Target, O-succinylbenzoic acid-CoA ligase from Staphylococcus: MVGENIYPYQIESIAKQYTTIEDALCIGIKDDVWGEVPCLYYVAQEEIQELDLKDYLEQHLAKYKVPKVYRRVQALPYTSTGKLQRNQFKS

Starting nanobody (VHH), numbered sequentially along the chain: QVQLVESGGGSVQAGGSLRLSCAASGRSISDYHMAWFRQAPGKERENVAVITRLSGRTYYAESVKGRFTISRDNAKNTVYLQMNSLKPEDTAVYYCAAVRYRYGDYDEPETYDYWGQGTQVTVSS

Here is the predicted structure of the unmutated complex.
Amino acid sequence: MVGENIYPYQIESIAKQYTTIEDALCIGIKDDVWGEVPCLYYVAQEEIQELDLKDYLEQHLAKYKVPKVYRRVQALPYTSTGKLQRNQFKS
Amino acid sequence: QVQLVESGGGSVQAGGSLRLSCAASGRSISDYHMAWFRQAPGKERENVAVITRLSGRTYYAESVKGRFTISRDNAKNTVYLQMNSLKPEDTAVYYCAAVRYRYGDYDEPETYDYWGQGTQVTVSS
Repeated sequence: MVGENIYPYQIESIAKQYTTIEDALCIGIKDDVWGEVPCLYYVAQEEIQELDLKDYLEQHLAKYKVPKVYRRVQALPYTSTGKLQRNQFKS
Repeated sequence: QVQLVESGGGSVQAGGSLRLSCAASGRSISDYHMAWFRQAPGKERENVAVITRLSGRTYYAESVKGRFTISRDNAKNTVYLQMNSLKPEDTAVYYCAAVRYRYGDYDEPETYDYWGQGTQVTVSS
């Protein structure tokens, strides 16, 4: 079924291969039209143009997997020992 | 493709300090997330410290926080581990590790693709 956790890992893996992306997390966020859409949060030293990142992801992912929303963040919710806390990001 | 060689290990009394070096060749360390791991006899290899490739964010195992510091010098293509206030339980073989495209948590050995051969650290009481 579309919308399960299968997509976030694949999307994150491809995004992390983009040269200027240090880290990435893909989760669903609420959307007034679609109910929930994939959002890519990424860590980079500078903002990446959304069109450039979308074009890159479309080369490596089926179109329906490409995130609709892109947000640059300074950090993802890692523990102090380096484990990602995906559940804390949805709060 | 990147080769890693650790040095600076040795014997030291408890409370002492050591500085480990991980010299890289073949590729620039600026392209890699870098980490130190250690393995004591009969125990699993465990993460000690991490430094991320772009932002230089650091992570530490709870057992070494406040005592160990990871750093890097891109011009010398070298990663360091400064170990202060050493304890007998810090005795282990220390390994340098690297990964360019990370698929996992920073503290997991399986995350890293490239490994040095290790350097022994022995802390006597």

All structures and binding changes described here were predicted computationally, and none was confirmed by measurement.

## Mutant 1: Leu54 to Ser

Relative to the starting design, which served as the first baseline, Leu54 to Ser was predicted to strongly disfavor complex formation. Leu54, in CDR2 of the binder, had rested against target Thr20 and Glu22, and its backbone had hydrogen-bonded to Glu22. The mutant could not be placed reliably on the target. Serine can offer the same backbone bond, so the loss of leucine's nonpolar bulk was the likelier cause. Leu54 was retained.

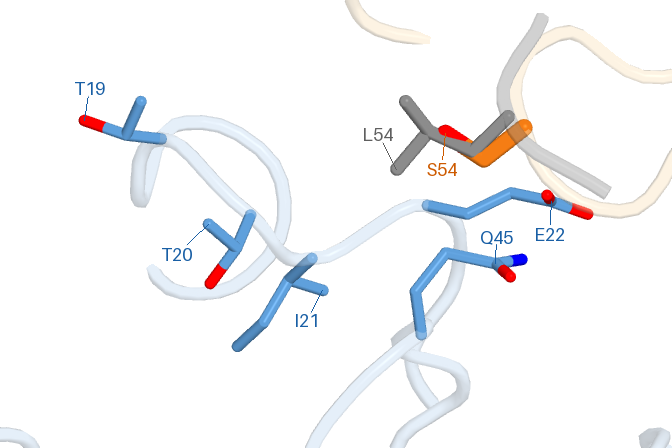
Binder Leu54 (old side chain, gray) to Ser (new side chain, orange), with target residues including Thr20, Glu22 and Gln45 in blue. These views use one predicted model apiece and draw its polar contacts as dashes; the description keeps to bonds found in a majority of the models.

## Mutant 2: Arg102 to Ala

Introducing Arg102 to Ala in CDR3 was predicted to raise binding. The arginine had formed a salt bridge with target Asp23 and a hydrogen bond with Tyr78, but it had also brought its positive charge close to that of Lys16. Alanine gave up these interactions and hydrogen-bonded to Lys16 through its backbone. Elsewhere, binder Tyr101 gained contact with Lys16 and binder Arg57 with Ala75, while binder Tyr106 lost its packing against Gly82.

Relief of the repulsion may have let CDR3 settle against the target helix bearing Lys16, outweighing the lost salt bridge. This mutant became the baseline.

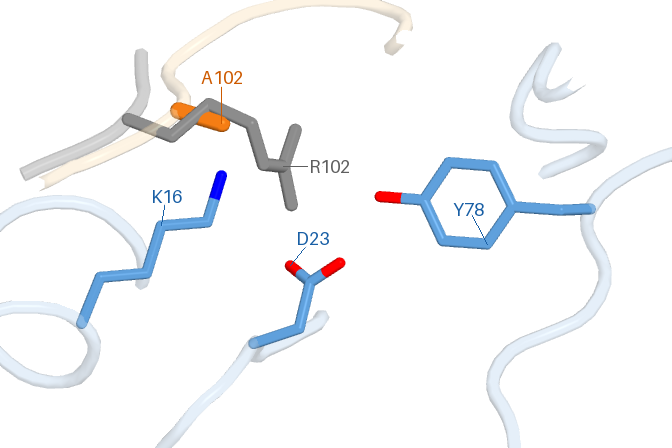
Binder Arg102 to Ala, with target Lys16, Asp23 and Tyr78.

## Mutant 3: Asp107 to Tyr

Of the baseline and the Asp107 to Tyr mutant, the baseline was predicted to be the better binder by a wide margin. Asp107, in CDR3, had lain against target Lys83 and formed a salt bridge with it. No credible binding mode emerged with tyrosine. Exchanging a short carboxylate for a large neutral ring presumably removed an important charge pair and may also have crowded the target loop. The replacement was discarded.

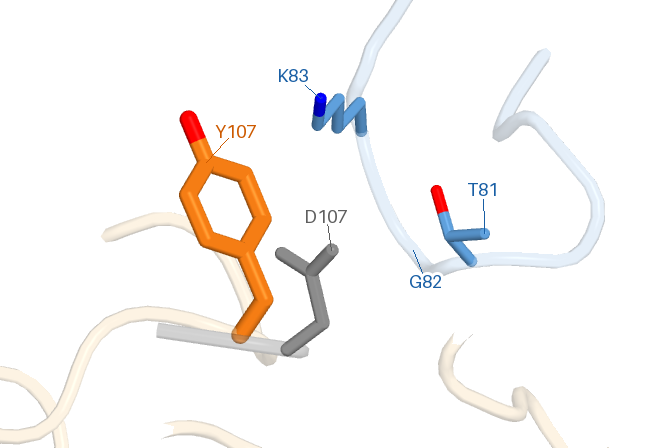
Binder Asp107 to Tyr, with target Thr81, Gly82 and Lys83.

## Mutant 4: Tyr106 to Lys

When Tyr106 to Lys was introduced, the modelled complex was much weaker. This CDR3 tyrosine had linked two parts of the target, hydrogen-bonding to Asp23 in a strand while contacting Tyr78 and pairing backbone to backbone with Gly82 in a loop. The position of the mutant on the target was uncertain. Lysine could in principle have paired with Asp23, but its flexible, charged side chain was probably a poor substitute for a rigid ring with a terminal hydroxyl. Tyr106 was kept.

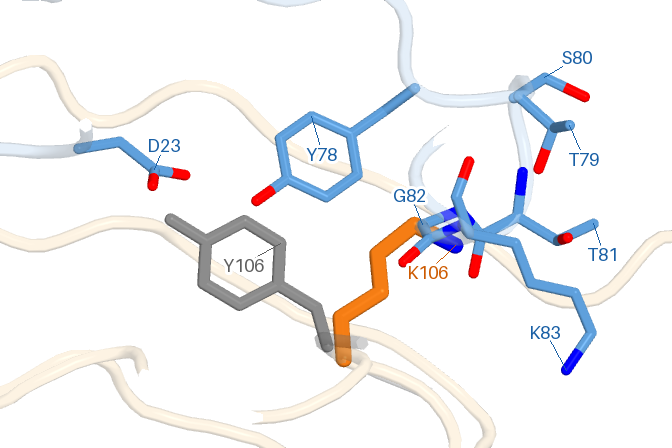
Binder Tyr106 to Lys, superimposed on the baseline pose, with target Asp23 and the stretch from Tyr78 to Lys83.

## Mutant 5: Ala102 to Glu

The Ala102 to Glu mutant showed greatly reduced predicted binding. Binder Ala102 had engaged target Lys16 through its backbone alone, and with glutamate no dependable complex was obtained. Although an acid might have complemented Lys16, it would also have been near target Asp23. With like charge available to repel either arginine or glutamate, the site appeared to suit a small neutral residue best. Ala102 remained in place.

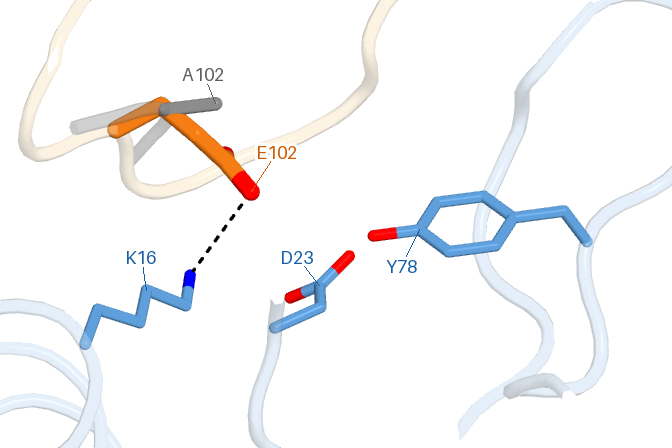
Binder Ala102 to Glu, with target Lys16, Asp23 and Tyr78.

## Mutant 6: Tyr103 to Gln

The predicted affinity conferred by Tyr103 to Gln exceeded that of the baseline. In CDR3, the tyrosine had leaned on target Ser13 and hydrogen-bonded to Gln17, one helical turn away. Glutamine preserved the contact with Ser13 and moved the hydrogen bond to that residue. A slimmer, flexible amide may have fitted this polar helix face more comfortably than an aromatic ring. The replacement was carried forward alongside Ala102.

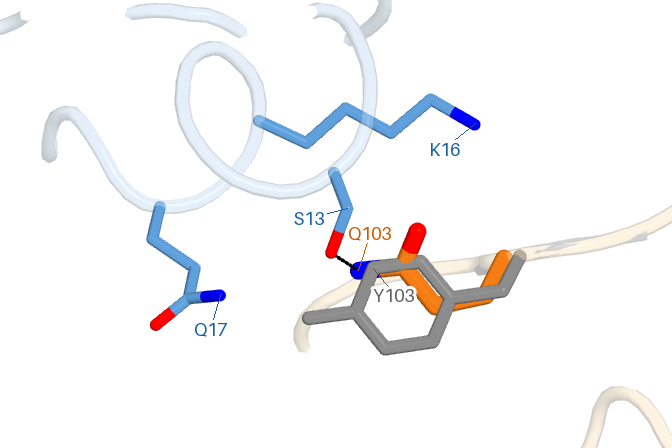
Binder Tyr103 to Gln, with target Ser13, Lys16 and Gln17.

## Mutant 7: Asp107 to Ile

Relative to the baseline, Asp107 to Ile appeared in the calculations to disfavor complex formation severely. Isoleucine could not reproduce the salt bridge from binder Asp107 to target Lys83, and the mutant adopted no well-defined position. Because an aromatic and a smaller aliphatic residue had fared similarly, the missing negative charge was a simpler explanation than size alone. The baseline was unchanged.

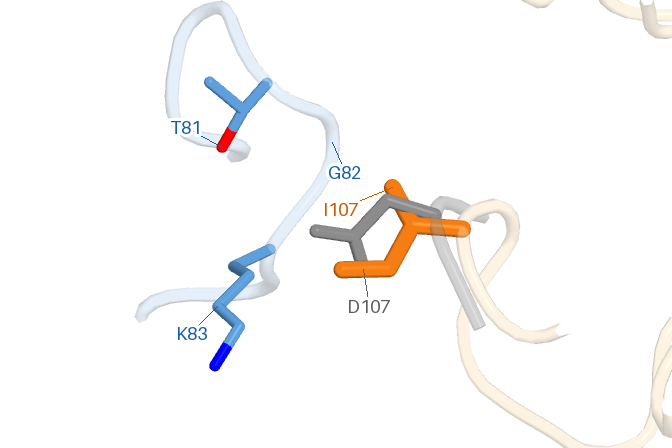
Binder Asp107 to Ile, with target Thr81, Gly82 and Lys83.

## Mutant 8: Gly56 to Arg

Introducing Gly56 to Arg was expected to lower binding sharply. This CDR2 glycine had only grazed target Glu22. The arginine hydrogen-bonded to target Gln74 but approached the like-charged Arg72. Binder Glu62 gained a hydrogen bond to Ser80, whereas binder Ser55 lost both its backbone and side-chain bonds to Glu22, and binder Leu54 lost a contact it had by then acquired with Gln45.

The new bonds apparently did not compensate for the repulsion and the disturbed hold on Glu22. Gly56 was retained.

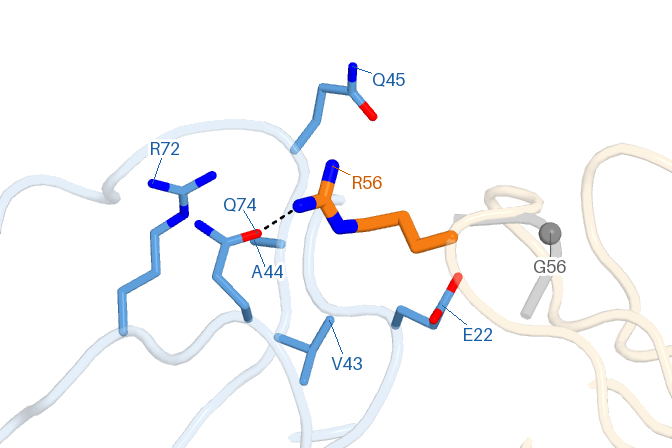
Binder Gly56 to Arg, with target residues including Glu22, Gln45, Arg72 and Gln74.

## Mutant 9: Arg53 to Asn

Between the baseline and the Arg53 to Asn mutant, the prediction heavily favored the baseline as the better binder. Arg53, in CDR2, had hydrogen-bonded to the target backbone at Thr19 and Ile21. The shorter, neutral asparagine made only marginal contact with Glu22. The replacement removed reach, hydrogen bonds and a positive charge near an acidic patch all at once, and this mutant alone could not show which mattered. It was not adopted.

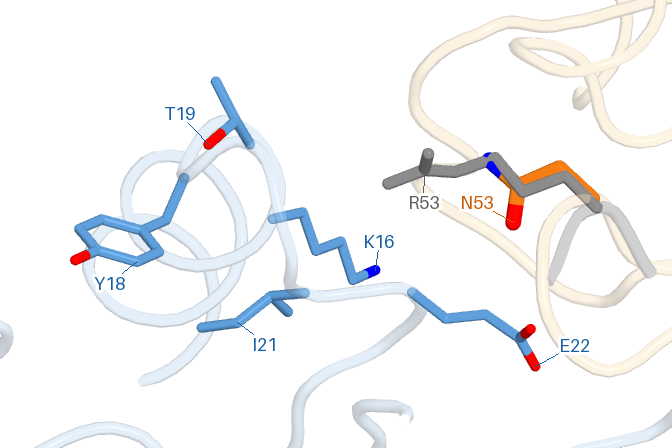
Binder Arg53 to Asn, with target residues including Thr19, Ile21 and Glu22.

## Mutant 10: Tyr59 to Phe

With Tyr59 to Phe, the predicted complex was tighter. Both rings at this CDR2 position lay against the target loop at Tyr78, Ser80, Thr81 and Gly82, and the tyrosine hydroxyl had made no hydrogen bond to the target. The visible change was at binder Arg57, which gained a hydrogen bond to the backbone of target Leu76 and contact with Tyr78. Removing an unpaired hydroxyl may have eased burial of the ring and let Arg57 take a better position. Phe59 joined the baseline.

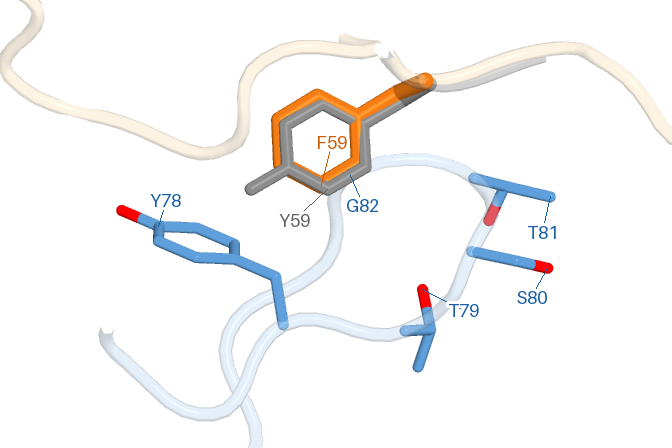
Binder Tyr59 to Phe, with the target loop from Tyr78 to Gly82.

## Mutant 11: Gly56 to Arg

In the Phe59 background, the Gly56 to Arg mutant showed reduced predicted binding, although the drop was smaller than before. Where glycine had scarcely reached target Glu22, arginine now lay against it, again bonding to Gln74 and again approaching Arg72. Binder Ser55 once more lost its hydrogen bonds to Glu22, and binder His33 lost contact with the same residue. The recurrence suggested that Gly56 served by leaving its neighbors room to bind Glu22, and it was kept.

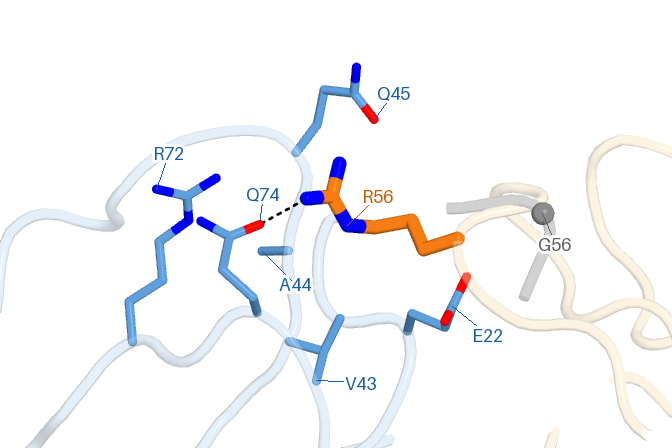
Binder Gly56 to Arg in the Phe59 background, with target residues including Glu22, Arg72 and Gln74.

## Mutant 12: Asp105 to Asn

The computed affinity conferred by Asp105 to Asn roughly equalled that of the baseline. Like the aspartate, the asparagine in CDR3 contacted target Lys83 and hydrogen-bonded to the backbone of Leu84. Binder Glu108 lost its salt bridge to Lys83, with little apparent cost. Position 105 therefore seemed to depend on shape and hydrogen bonding more than on charge, in contrast to position 107. With no gain, the baseline kept Asp105.

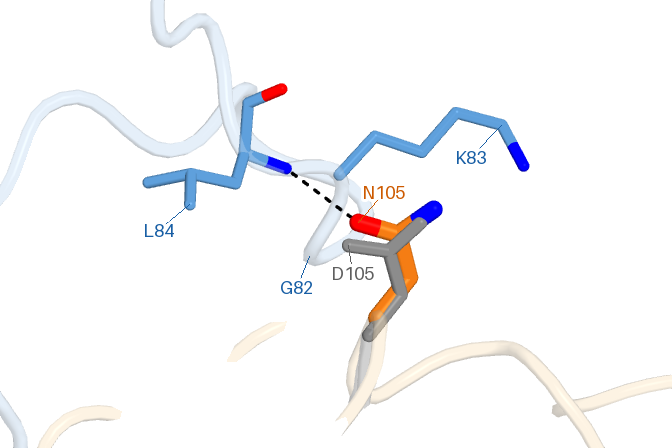
Binder Asp105 to Asn, with target Gly82, Lys83 and Leu84.

## Mutant 13: Ser55 to Asn

Compared with the baseline, Ser55 to Asn was predicted to disfavor complex formation markedly. Ser55, in CDR2, had held target Glu22 through both its backbone and its hydroxyl, and the mutant yielded no trustworthy arrangement with the target. Asparagine can also donate hydrogen bonds, but its larger amide probably did not fit the close geometry around the carboxylate. Ser55 was retained.

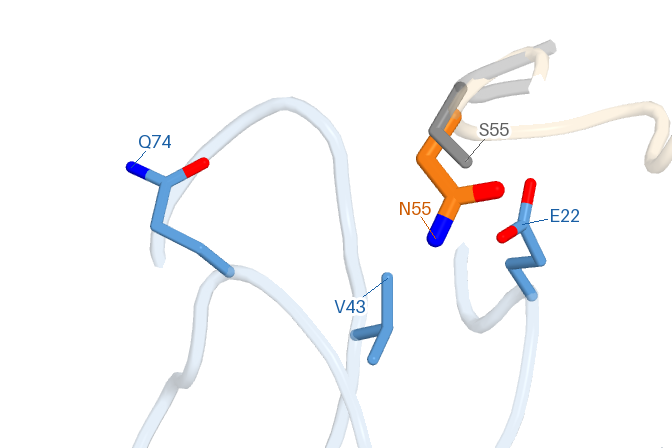
Binder Ser55 to Asn, superimposed on the baseline pose, with target Glu22, Val43 and Gln74.

## Mutant 14: Phe59 to Thr

Introducing Phe59 to Thr was predicted to lower binding substantially. The binder's phenyl ring had covered target Tyr78, Ser80, Thr81 and Gly82, and without it the binding mode could not be established. Short, branched threonine presumably lacked the broad, flat surface that both phenylalanine and tyrosine had presented to this loop. The replacement was dropped.

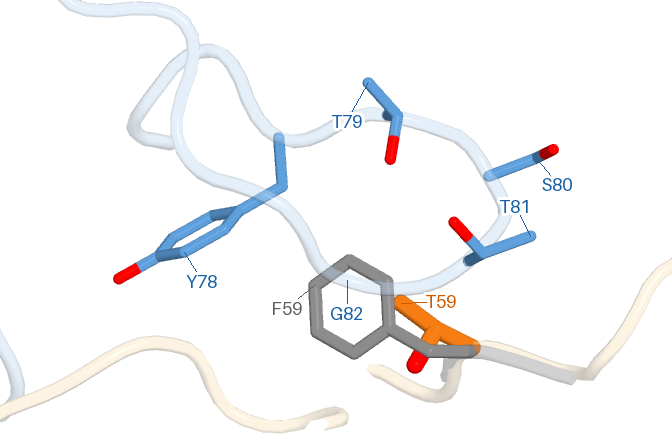
Binder Phe59 to Thr, with the target loop from Tyr78 to Gly82.

## Mutant 15: Arg53 to Lys

Of the baseline and the Arg53 to Lys mutant, the better predicted binder was the mutant. The binder's lysine gave up the arginine's hydrogen bonds to the backbone of target Thr19 and Ile21 and only brushed Ile21 and Glu22, so the contacts did not explain the gain.

Asparagine had lost the same bonds and fared far worse. A long, positively charged side chain near the acidic Glu22 and Asp23 may thus have mattered more than the bonds themselves. Lys53 was carried forward.

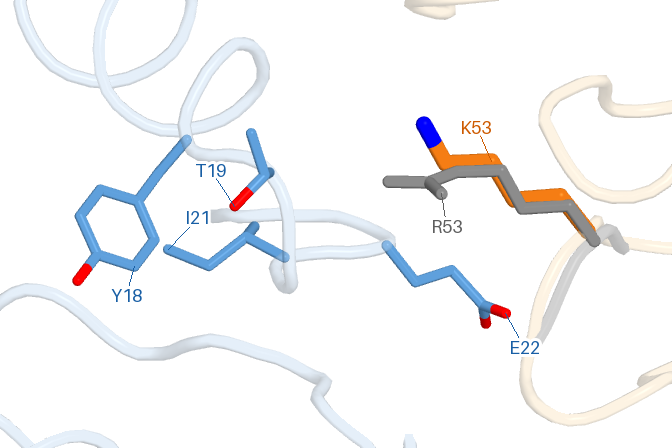
Binder Arg53 to Lys, with target Tyr18, Thr19, Ile21 and Glu22.

## Mutant 16: Phe59 to Tyr

When Phe59 to Tyr was introduced, the modelled complex was weaker. The ring contacted the same target loop residues, but binder Arg57 left the Leu76 backbone and Tyr78, instead bonding to the Gln74 backbone and touching Ala75. Binder His33 also lost contact with Glu22. This reversal mirrored mutant 10 and supported the inference that the hydroxyl acted partly through the placement of Arg57. Phe59 was kept.

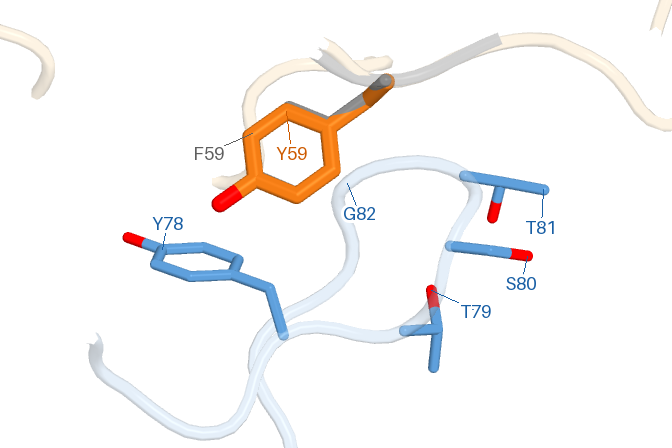
Binder Phe59 to Tyr, with the target loop from Tyr78 to Gly82.

## Mutant 17: Tyr106 to Leu

The Tyr106 to Leu mutant showed much poorer predicted binding. Leucine preserved the baseline's packing against target Tyr78 and Gly82 and the backbone pairing with Gly82, but could not hydrogen-bond to Asp23. In the binder's CDR2, Thr52 lost packing against Glu22, Leu54 against Gln45 and Arg57 against Tyr78. Taken with the lysine result, this suggested that neither a nonpolar surface nor a hydrogen-bond donor sufficed alone, and that tyrosine supplied both. Tyr106 was retained.

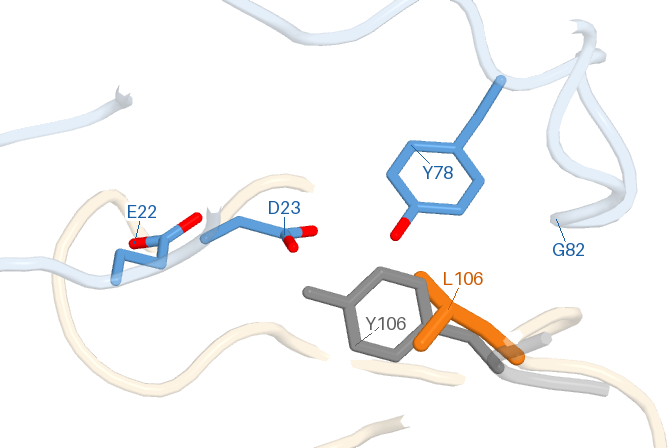
Binder Tyr106 to Leu, with target Glu22, Asp23, Tyr78 and Gly82.

## Final design and interface preferences

The best design overall was mutant 15, which combined Arg53 to Lys, Tyr59 to Phe, Arg102 to Ala and Tyr103 to Gln. It was predicted to bind far better than the starting nanobody, and its interface was modelled with confidence.

Final sequence: QVQLVESGGGSVQAGGSLRLSCAASGRSISDYHMAWFRQAPGKERENVAVITKLSGRTFYAESVKGRFTISRDNAKNTVYLQMNSLKPEDTAVYYCAAVRYAQGDYDEPETYDYWGQGTQVTVSS

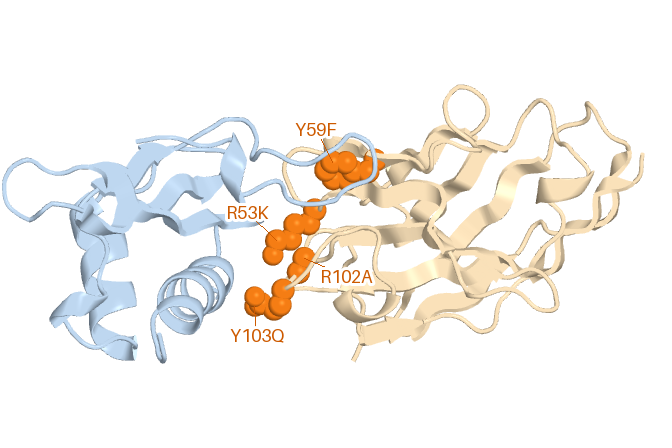
The final complex, with the target in pale blue, the binder in pale orange and the side chains that differ from the start as orange spheres.

Around target Glu22, the predictions favored a close-fitting set of hydrogen bonds from binder His33, Thr52, Leu54 and Ser55. The preferred side chains were a bulky nonpolar one at binder position 54, a small hydroxyl at 55 and a long basic one at 53, where lysine did best. Glycine at 56 appeared to protect this arrangement.

Along the target loop from Tyr78 to Leu84, they favored an aromatic ring without a hydroxyl at binder position 59, a tyrosine at 106 that also reached target Asp23, and an acid at 107 to pair with Lys83. Position 105 accepted either aspartate or asparagine, and binder framework residues Tyr60 and Lys65, which were not varied, bonded to target Ser80. Against the helix bearing Ser13, Lys16 and Gln17, a small neutral residue at binder position 102 and a flexible amide at 103 were preferred.

The predictions argued against a long charged side chain at binder position 102, arginine at 56, enlarging Ser55, shortening the side chains at 53 or 54, removing the rings at 59 or 106, and giving up the negative charge at 107.